Reshaping a helical minibinder against a major tropism determinant domain

The target was a bacterial Major tropism determinant N-terminal domain-containing protein, and the starting design was a minibinder of 94 residues. Nothing here rests on binding measurements: every structure and every outcome is a prediction.

Target sequence: MSEIKIRRRSRDLPITLSTATASATTIRMEDFAGGVVELGTMSTNATSLQMWGASTDTGPYRRVYKTDGSVADITLAPSTTDGRIYALPDEVFALQFLRVVSATTNSTGTVGIVTLKS

Starting design: SSRPELRAFMRIMNKLNREIKKVDPNISDEDLEDVRGQLVEIYMKDHDSEEEMIRAIDRALDEFLKKNPKKAKEFRKVFREFKREMRELWRRFH

The two are predicted to dock like this:
């Protein structure tokens, strides 16, 4: 008889940053309750990441807002010497699918790492 | 994939992006986003061998070269280094 194990699930995936939701990496959010995004060093004026959510993997995608009516964006603190880790906003964990979109073109083509935890 | 592996992949991909923009600062965001998306998808697939992964990468890079023929020689130099780095990544973690 095998022992039942209760584990926190973890999912790590690479994501791409773009300024358009159509070309952003689709992230399946089901079964996760928290997460972060890690970005490498950046020598640009990157400002924020936008959270776009959908009920299906193909969309439609809509901008995620907080209950106070402001956008659920990540404000970036880019560094030329260090990578940075940013918490995903709490609001995205009710979504089935997430796309993370850069507010500025200067981060286009950048790859980051999303880590999700149940 | 482990966190150290994903960090190495992130660094390789971000270097590739910078090197492509050095070759052609006016490269279309659409073409760059397209090849990047293909490379991320290739990396996340299970491959039976290093050579299977490199062949898939070559197909994506050749597609990019067809869309961007003007600087093809310079792009090929960048892509040789990228593939070398991806082979090293594979060997380190597989």

The binder laid two helices across a surface made mostly of strands. On the first helix, L6, F9, M10 and M13 covered a greasy patch built around the target's P14, V111 and I113. The binder's R3 and R7 formed salt bridges with target E38, while its N14 and N17 met the strand running from G109 to V111. On the second helix, V40 and M44 also rested on target P14, and E33 and R36 made hydrogen bonds to a polar region around the target's T16, L17 and S23.

Each mutant below was made from the working design, meaning the best one up to that point, and compared with it.

Mutant 1. M10→D replaced a first-helix methionine that lay against the target's L39, G40, V111, G112 and I113. This variant was predicted to bind far more weakly than the working design. No reliable bound arrangement emerged, so there were no new contacts to inspect. Aspartate is short, charged and costly to strip of water, which probably made it a poor occupant of this largely nonpolar site.

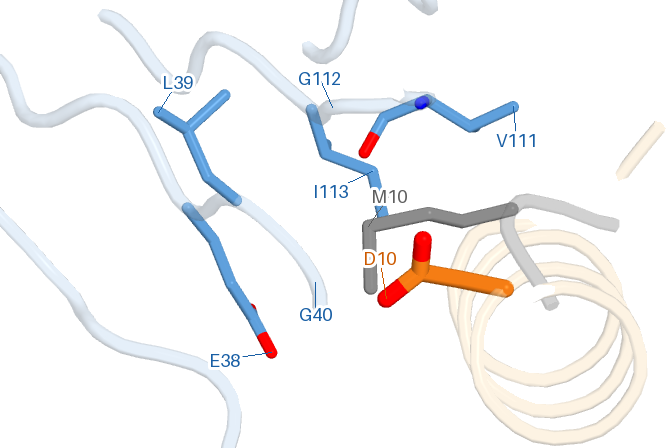
M10→D beside target E38, L39, G40 and V111 to I113, with the old side chain in gray, the new one in orange and target residues in blue. The close-ups each come from a single predicted structure, whose polar contacts are dashed; only those that persist from model to model count as bonds in the text.

Mutant 2. E33→A shortened a second-helix glutamate that touched target S18 and T108 and hydrogen-bonded to S23. Put simply, the replacement made the modelled binder stick less tightly. Alanine only grazed those three residues, and the binder's R7 and M10 lost their contacts with target I113 and G40, respectively. A lone methyl group was probably too small to fill the space.

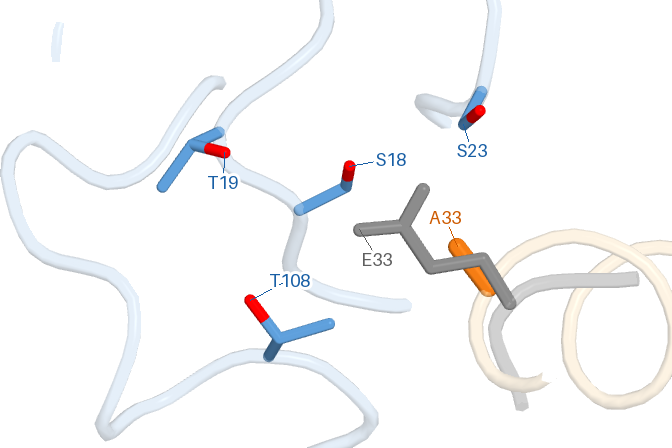
E33→A with target S18, T19, S23 and T108.

Mutant 3. D29→E lengthened a second-helix aspartate that hardly reached target T105 and T108. Predicted engagement of the target intensified, and this mutant became the working design. Glutamate settled against target T105, and the binder's N14 gained a contact with G109 and a hydrogen bond to the backbone of T110. The extra methylene plausibly bridged a gap while keeping the charge. There were costs too: binder R3 let go of target E38 and T115 and moved near the like-charged K117, and binder R36 left target G109.

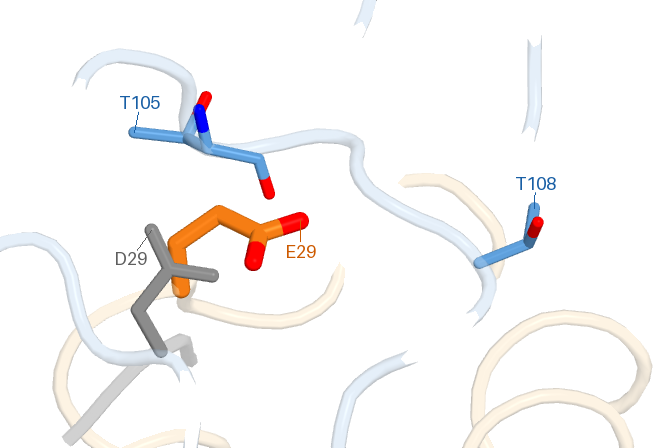
D29→E with target T105 and T108.

Mutant 4. L6→M changed a first-helix leucine nestled among the target's D12, L13, P14 and I113. The mutant was modelled as associating less readily than the working design. Methionine touched the same residues, and binder Y43 even gained a contact with target P14, so the contacts did not explain the decline. Leucine's branched, less flexible side chain may simply have been cheaper to hold in place.

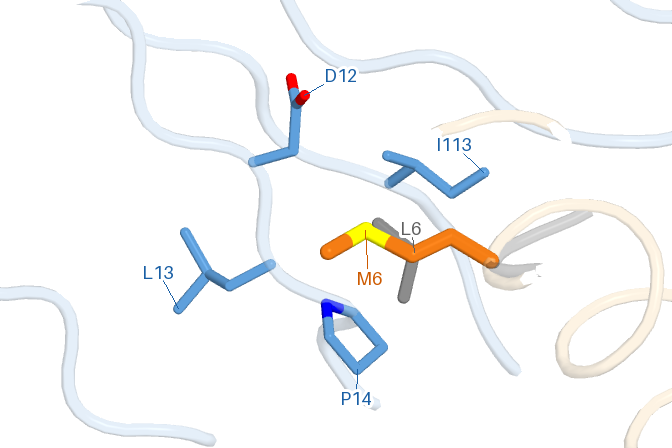
L6→M with target D12, L13, P14 and I113.

Mutant 5. V40→Y put a large aromatic ring on the second helix, where valine had rested on target P14 and V111. The computed verdict was strongly detrimental. Tyrosine hydrogen-bonded to the backbone of target P14 and spread across P14, I15, T16 and T25, but binder N14 lost its hold on target G109 and T110. The bulky ring probably shifted the way the helices sat, so a residue with more neighbours still made a poorer interface.

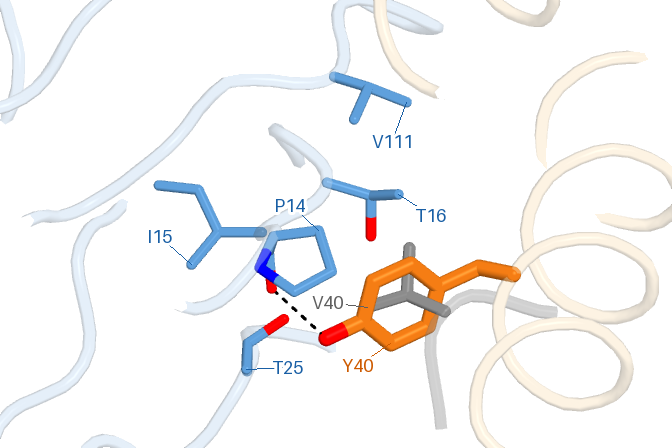
V40→Y with target P14, I15, T16, T25 and V111.

Mutant 6. K21→L removed the charge from a first-helix residue that just brushed target N106. One would expect this variant, from the modelling, to bind more weakly than the working design. Leucine made no closer approach. Binder R3 regained target E38 and T115, while binder R36 lost its hydrogen bond to T16 and binder M44 its contact with L13. These scattered changes gave no clear cause, though a greasy side chain presumably had little to gain at a polar edge.

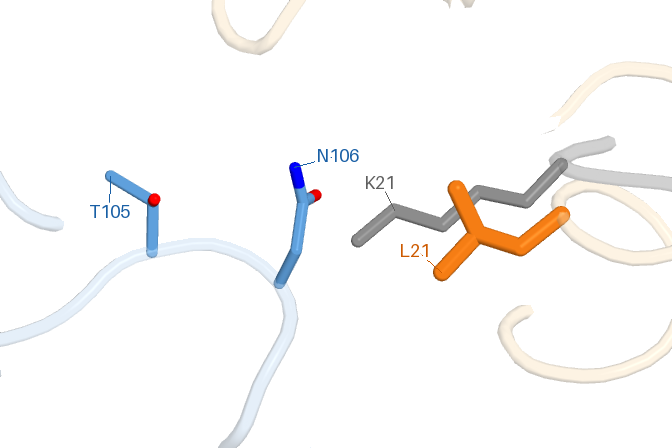
K21→L with target T105 and N106.

Mutant 7. D34→N neutralized a second-helix aspartate that hydrogen-bonded to target S23. The variant was predicted to show binding on par with the working design, and it was not kept. Asparagine only skimmed the serine, which suggested that neither the charge nor the hydrogen bond contributed much.

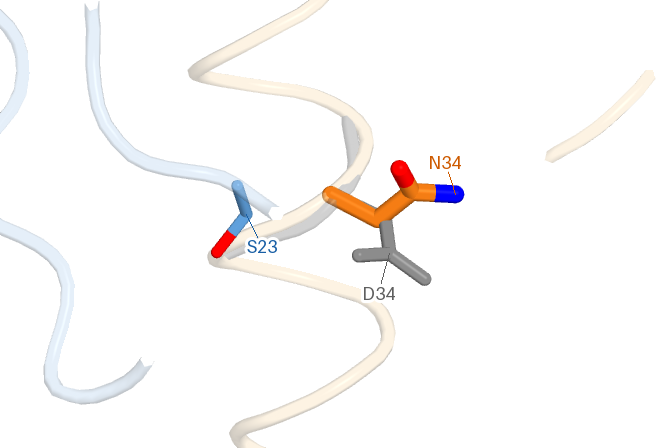
D34→N with target S23.

Mutant 8. D34→T exchanged the same aspartate, the partner of target S23, for a small branched residue. In short, the modelled binder stuck just as before, and aspartate stayed. Threonine also gave up the hydrogen bond and made only glancing contact. A bond exposed to solvent often earns little because water can take its place, and that may have been the case here.

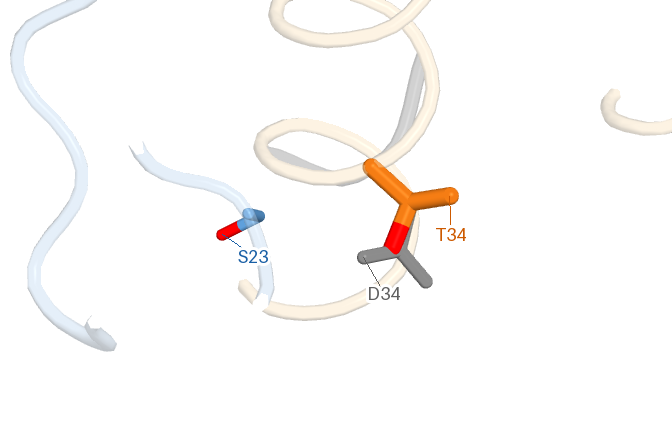
D34→T with target S23.

Mutant 9. R3→E reversed the charge near the start of the first helix, where arginine in the working design formed a salt bridge with target D12 and lay close to K117. Computed engagement of the target waned sharply. The binder could no longer be placed with any confidence. A likely reason was repulsion between the new carboxylate and the target's acidic D12 and E38.

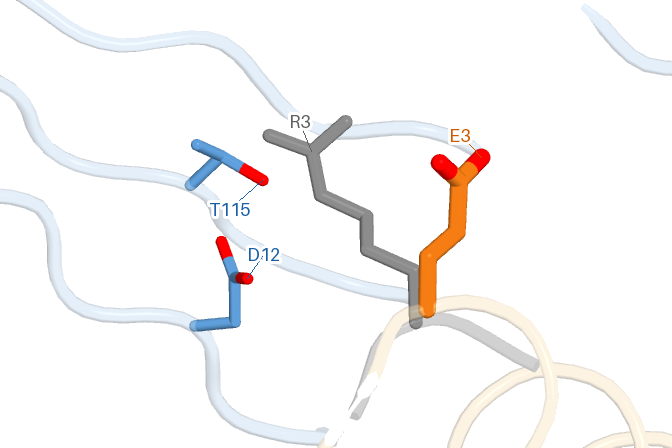
R3→E with target D12 and T115.

Mutant 10. F9→M swapped a first-helix phenylalanine that lay on target P14 for a flexible chain. This mutant was predicted to associate much less readily than the working design. Methionine still touched the proline, but binder L6 slipped off it, and binder N14 traded its G109 contact and T110 backbone hydrogen bond for packing on target T110 and V111. Aromatic faces stack well on proline, so the ring may have helped position the helix.

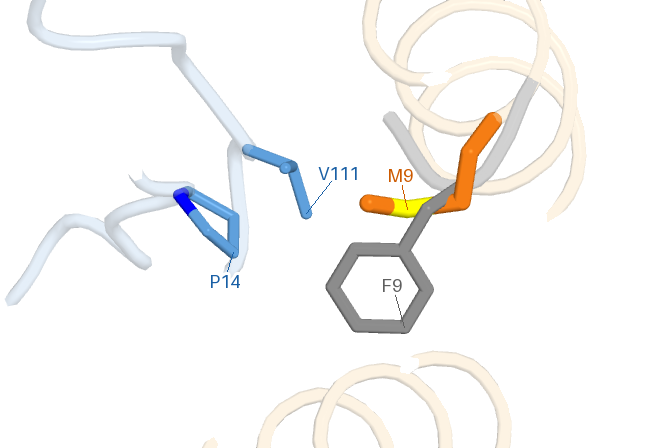
F9→M with target P14 and V111.

Mutant 11. R3→H put a short, mostly neutral ring in place of the arginine paired with target D12. The replacement was judged detrimental to predicted binding. Histidine scarcely reached target D12 and T115, and binder Y43 picked up a contact with P14. The salt bridge was gone, but this mutant alone could not separate that loss from an awkward fit of the ring.

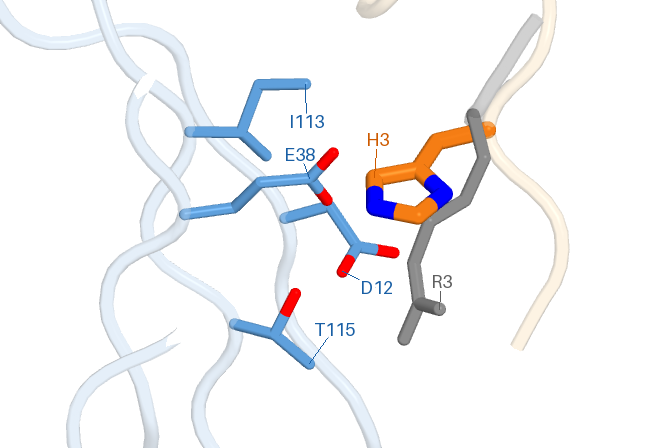
R3→H with target D12, E38, I113 and T115.

Mutant 12. R3→Y placed a larger ring at the same position, again replacing the partner of target D12. Compared with the working design, this variant would be expected to bind far more weakly. Tyrosine hydrogen-bonded to target E38 and leaned on I113. Farther away, binder N14 and R36 lost their hydrogen bonds to target T110 and T16, and binder E33 left T19. Accommodating the ring may have pulled the rest of the interface out of register.

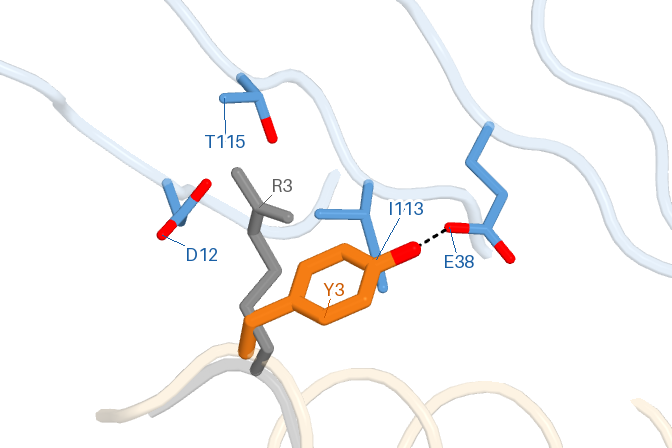
R3→Y with target D12, E38, I113 and T115.

Mutant 13. R36→M replaced a second-helix arginine that hydrogen-bonded to target T16 and the backbone of L17 and touched T110. The variant was predicted to show stronger binding and became the working design, now carrying D29→E/R36→M. Methionine gave up both hydrogen bonds and lay against target G109. The binder's M10, N14 and N17 gained contacts with target E38, V111 and G109, respectively, though a few other first-helix contacts lapsed. Glycine leaves a flat surface, and covering it with a neutral chain was perhaps cheaper than partly burying a charge.

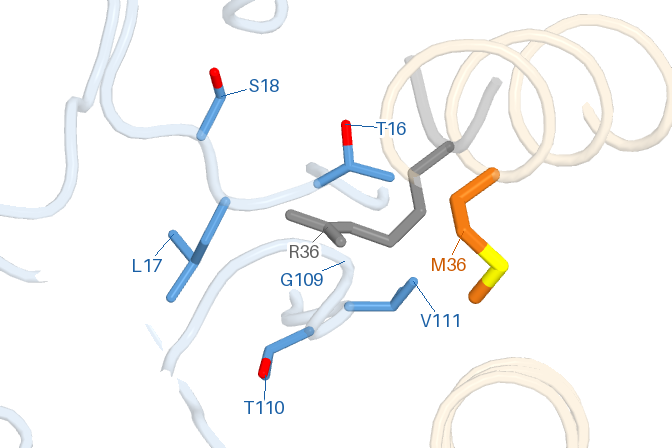
R36→M with target T16 to S18 and G109 to V111.

Mutant 14. F9→S traded the ring lying on target P14 for a small polar group. Plainly put, the computed grip on the target loosened. Serine made no lasting contact, and a new one between binder V40 and target V111 did not compensate. Both replacements at position 9 thus pointed to the value of the ring. The contacts did not explain why methionine had cost more, although the working design had changed in between.

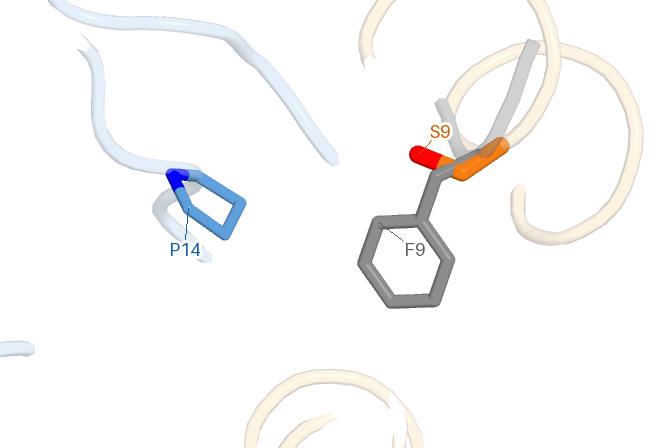
F9→S with target P14.

Mutant 15. E33→V replaced the glutamate that now hydrogen-bonded to target S18 and pressed against S18 and T108. Modelled engagement of the target grew stronger, and the replacement joined the working design. Valine stayed against target S18, while binder E29 moved off T105 to form hydrogen bonds with S18 and with both the side chain and backbone of T19. Valine may have supplied the bulk that alanine lacked in an earlier background, while freeing this loop for the neighbouring glutamate.

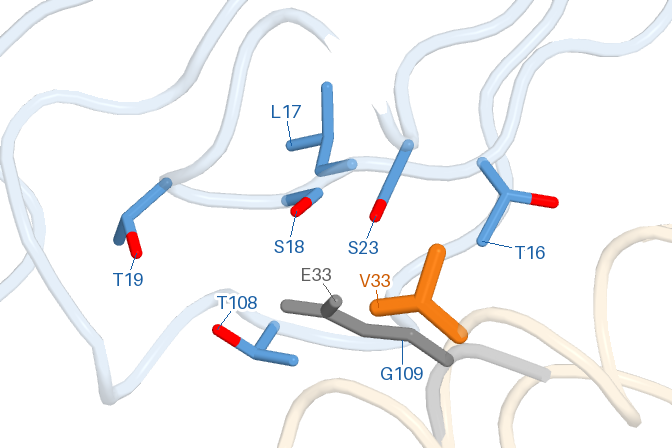
E33→V with target T16 to T19, S23, T108 and G109.

Mutant 16. R3→A cut the arginine that bridged to target D12 down to a methyl group. The mutant was predicted to associate about as readily as the working design, which kept its arginine. Alanine hardly touched target D12, and binder E29 lost its hydrogen bond to S18. The salt bridge therefore looked dispensable, at least in this background. The earlier losses at position 3 more likely came from what had been added, an acid or a ring.

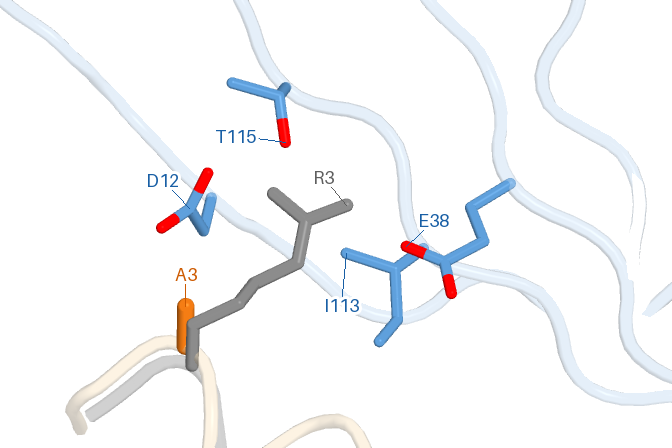
R3→A with target D12, E38, I113 and T115.

Mutant 17. N17→K lengthened a first-helix asparagine that hydrogen-bonded to the backbone of target T108 and touched G109. The computed effect was inconsequential, and asparagine was retained. Lysine kept those contacts and added hydrogen bonds to target T110 and the backbone of N106. However, binder K21 lost its bonds to the backbone of N106 and T108, and binder E29 its bond to S18. The new lysine seemed largely to have taken over its neighbour's job.

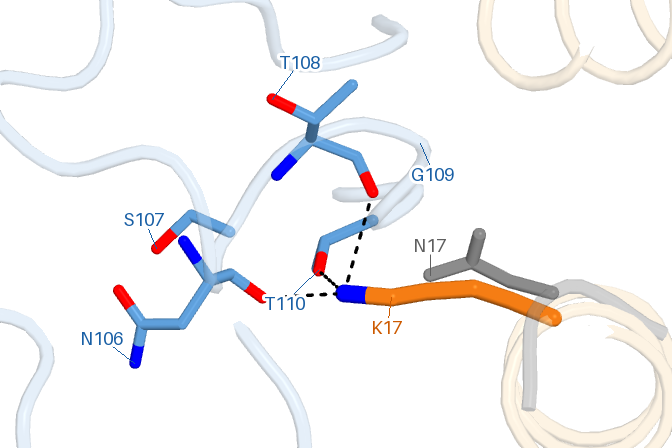
N17→K with target N106 to T110.

The best design overall was mutant 15, carrying D29→E/E33→V/R36→M, all on the second helix. It was predicted to bind far better than the starting design, with a confidently modelled interface.

Final design: SSRPELRAFMRIMNKLNREIKKVDPNISEEDLVDVMGQLVEIYMKDHDSEEEMIRAIDRALDEFLKKNPKKAKEFRKVFREFKREMRELWRRFH

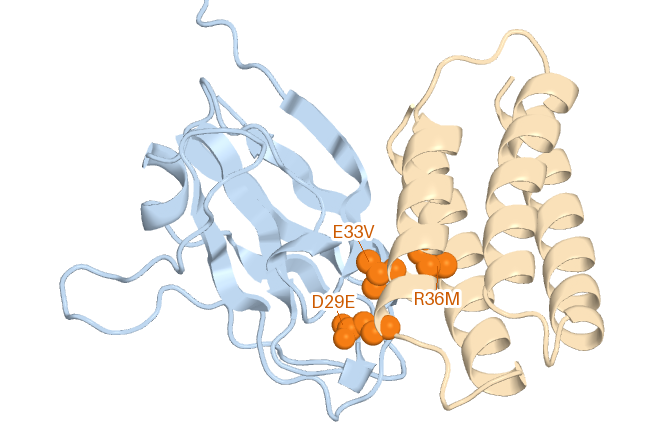
The whole final complex, with the target in pale blue, the binder in pale orange and the side chains that differ from the start as orange spheres.

The predictions favor a binder that covers the target's P14, V111 and I113 with closely fitted nonpolar side chains: leucine at binder position 6, an aromatic ring at 9, methionine at 10 and a compact valine at 40. The binder's M13 and M44 completed this patch, and its R7 and N14 bonded to target E38 and the backbone of V111, although none of these was varied. Toward the polar edge, the predictions favor a glutamate at 29 long enough to reach target S18, T19 and T108, a valine at 33 against S18, and methionine over arginine at 36. Lysine at 21, which ended up bonded to the target backbone at N106 and T108, fared better than leucine.

Binder positions 17 and 34 tolerated the polar replacements tried, and position 3 accepted arginine or alanine. The predictions argue against an acid at 3 or 10, a ring at 3 or 40, loss of the ring at 9, methionine at 6 and a side chain as small as alanine at 33. On this target, they favor side chains that leave their neighbours well seated over those that merely add contacts of their own.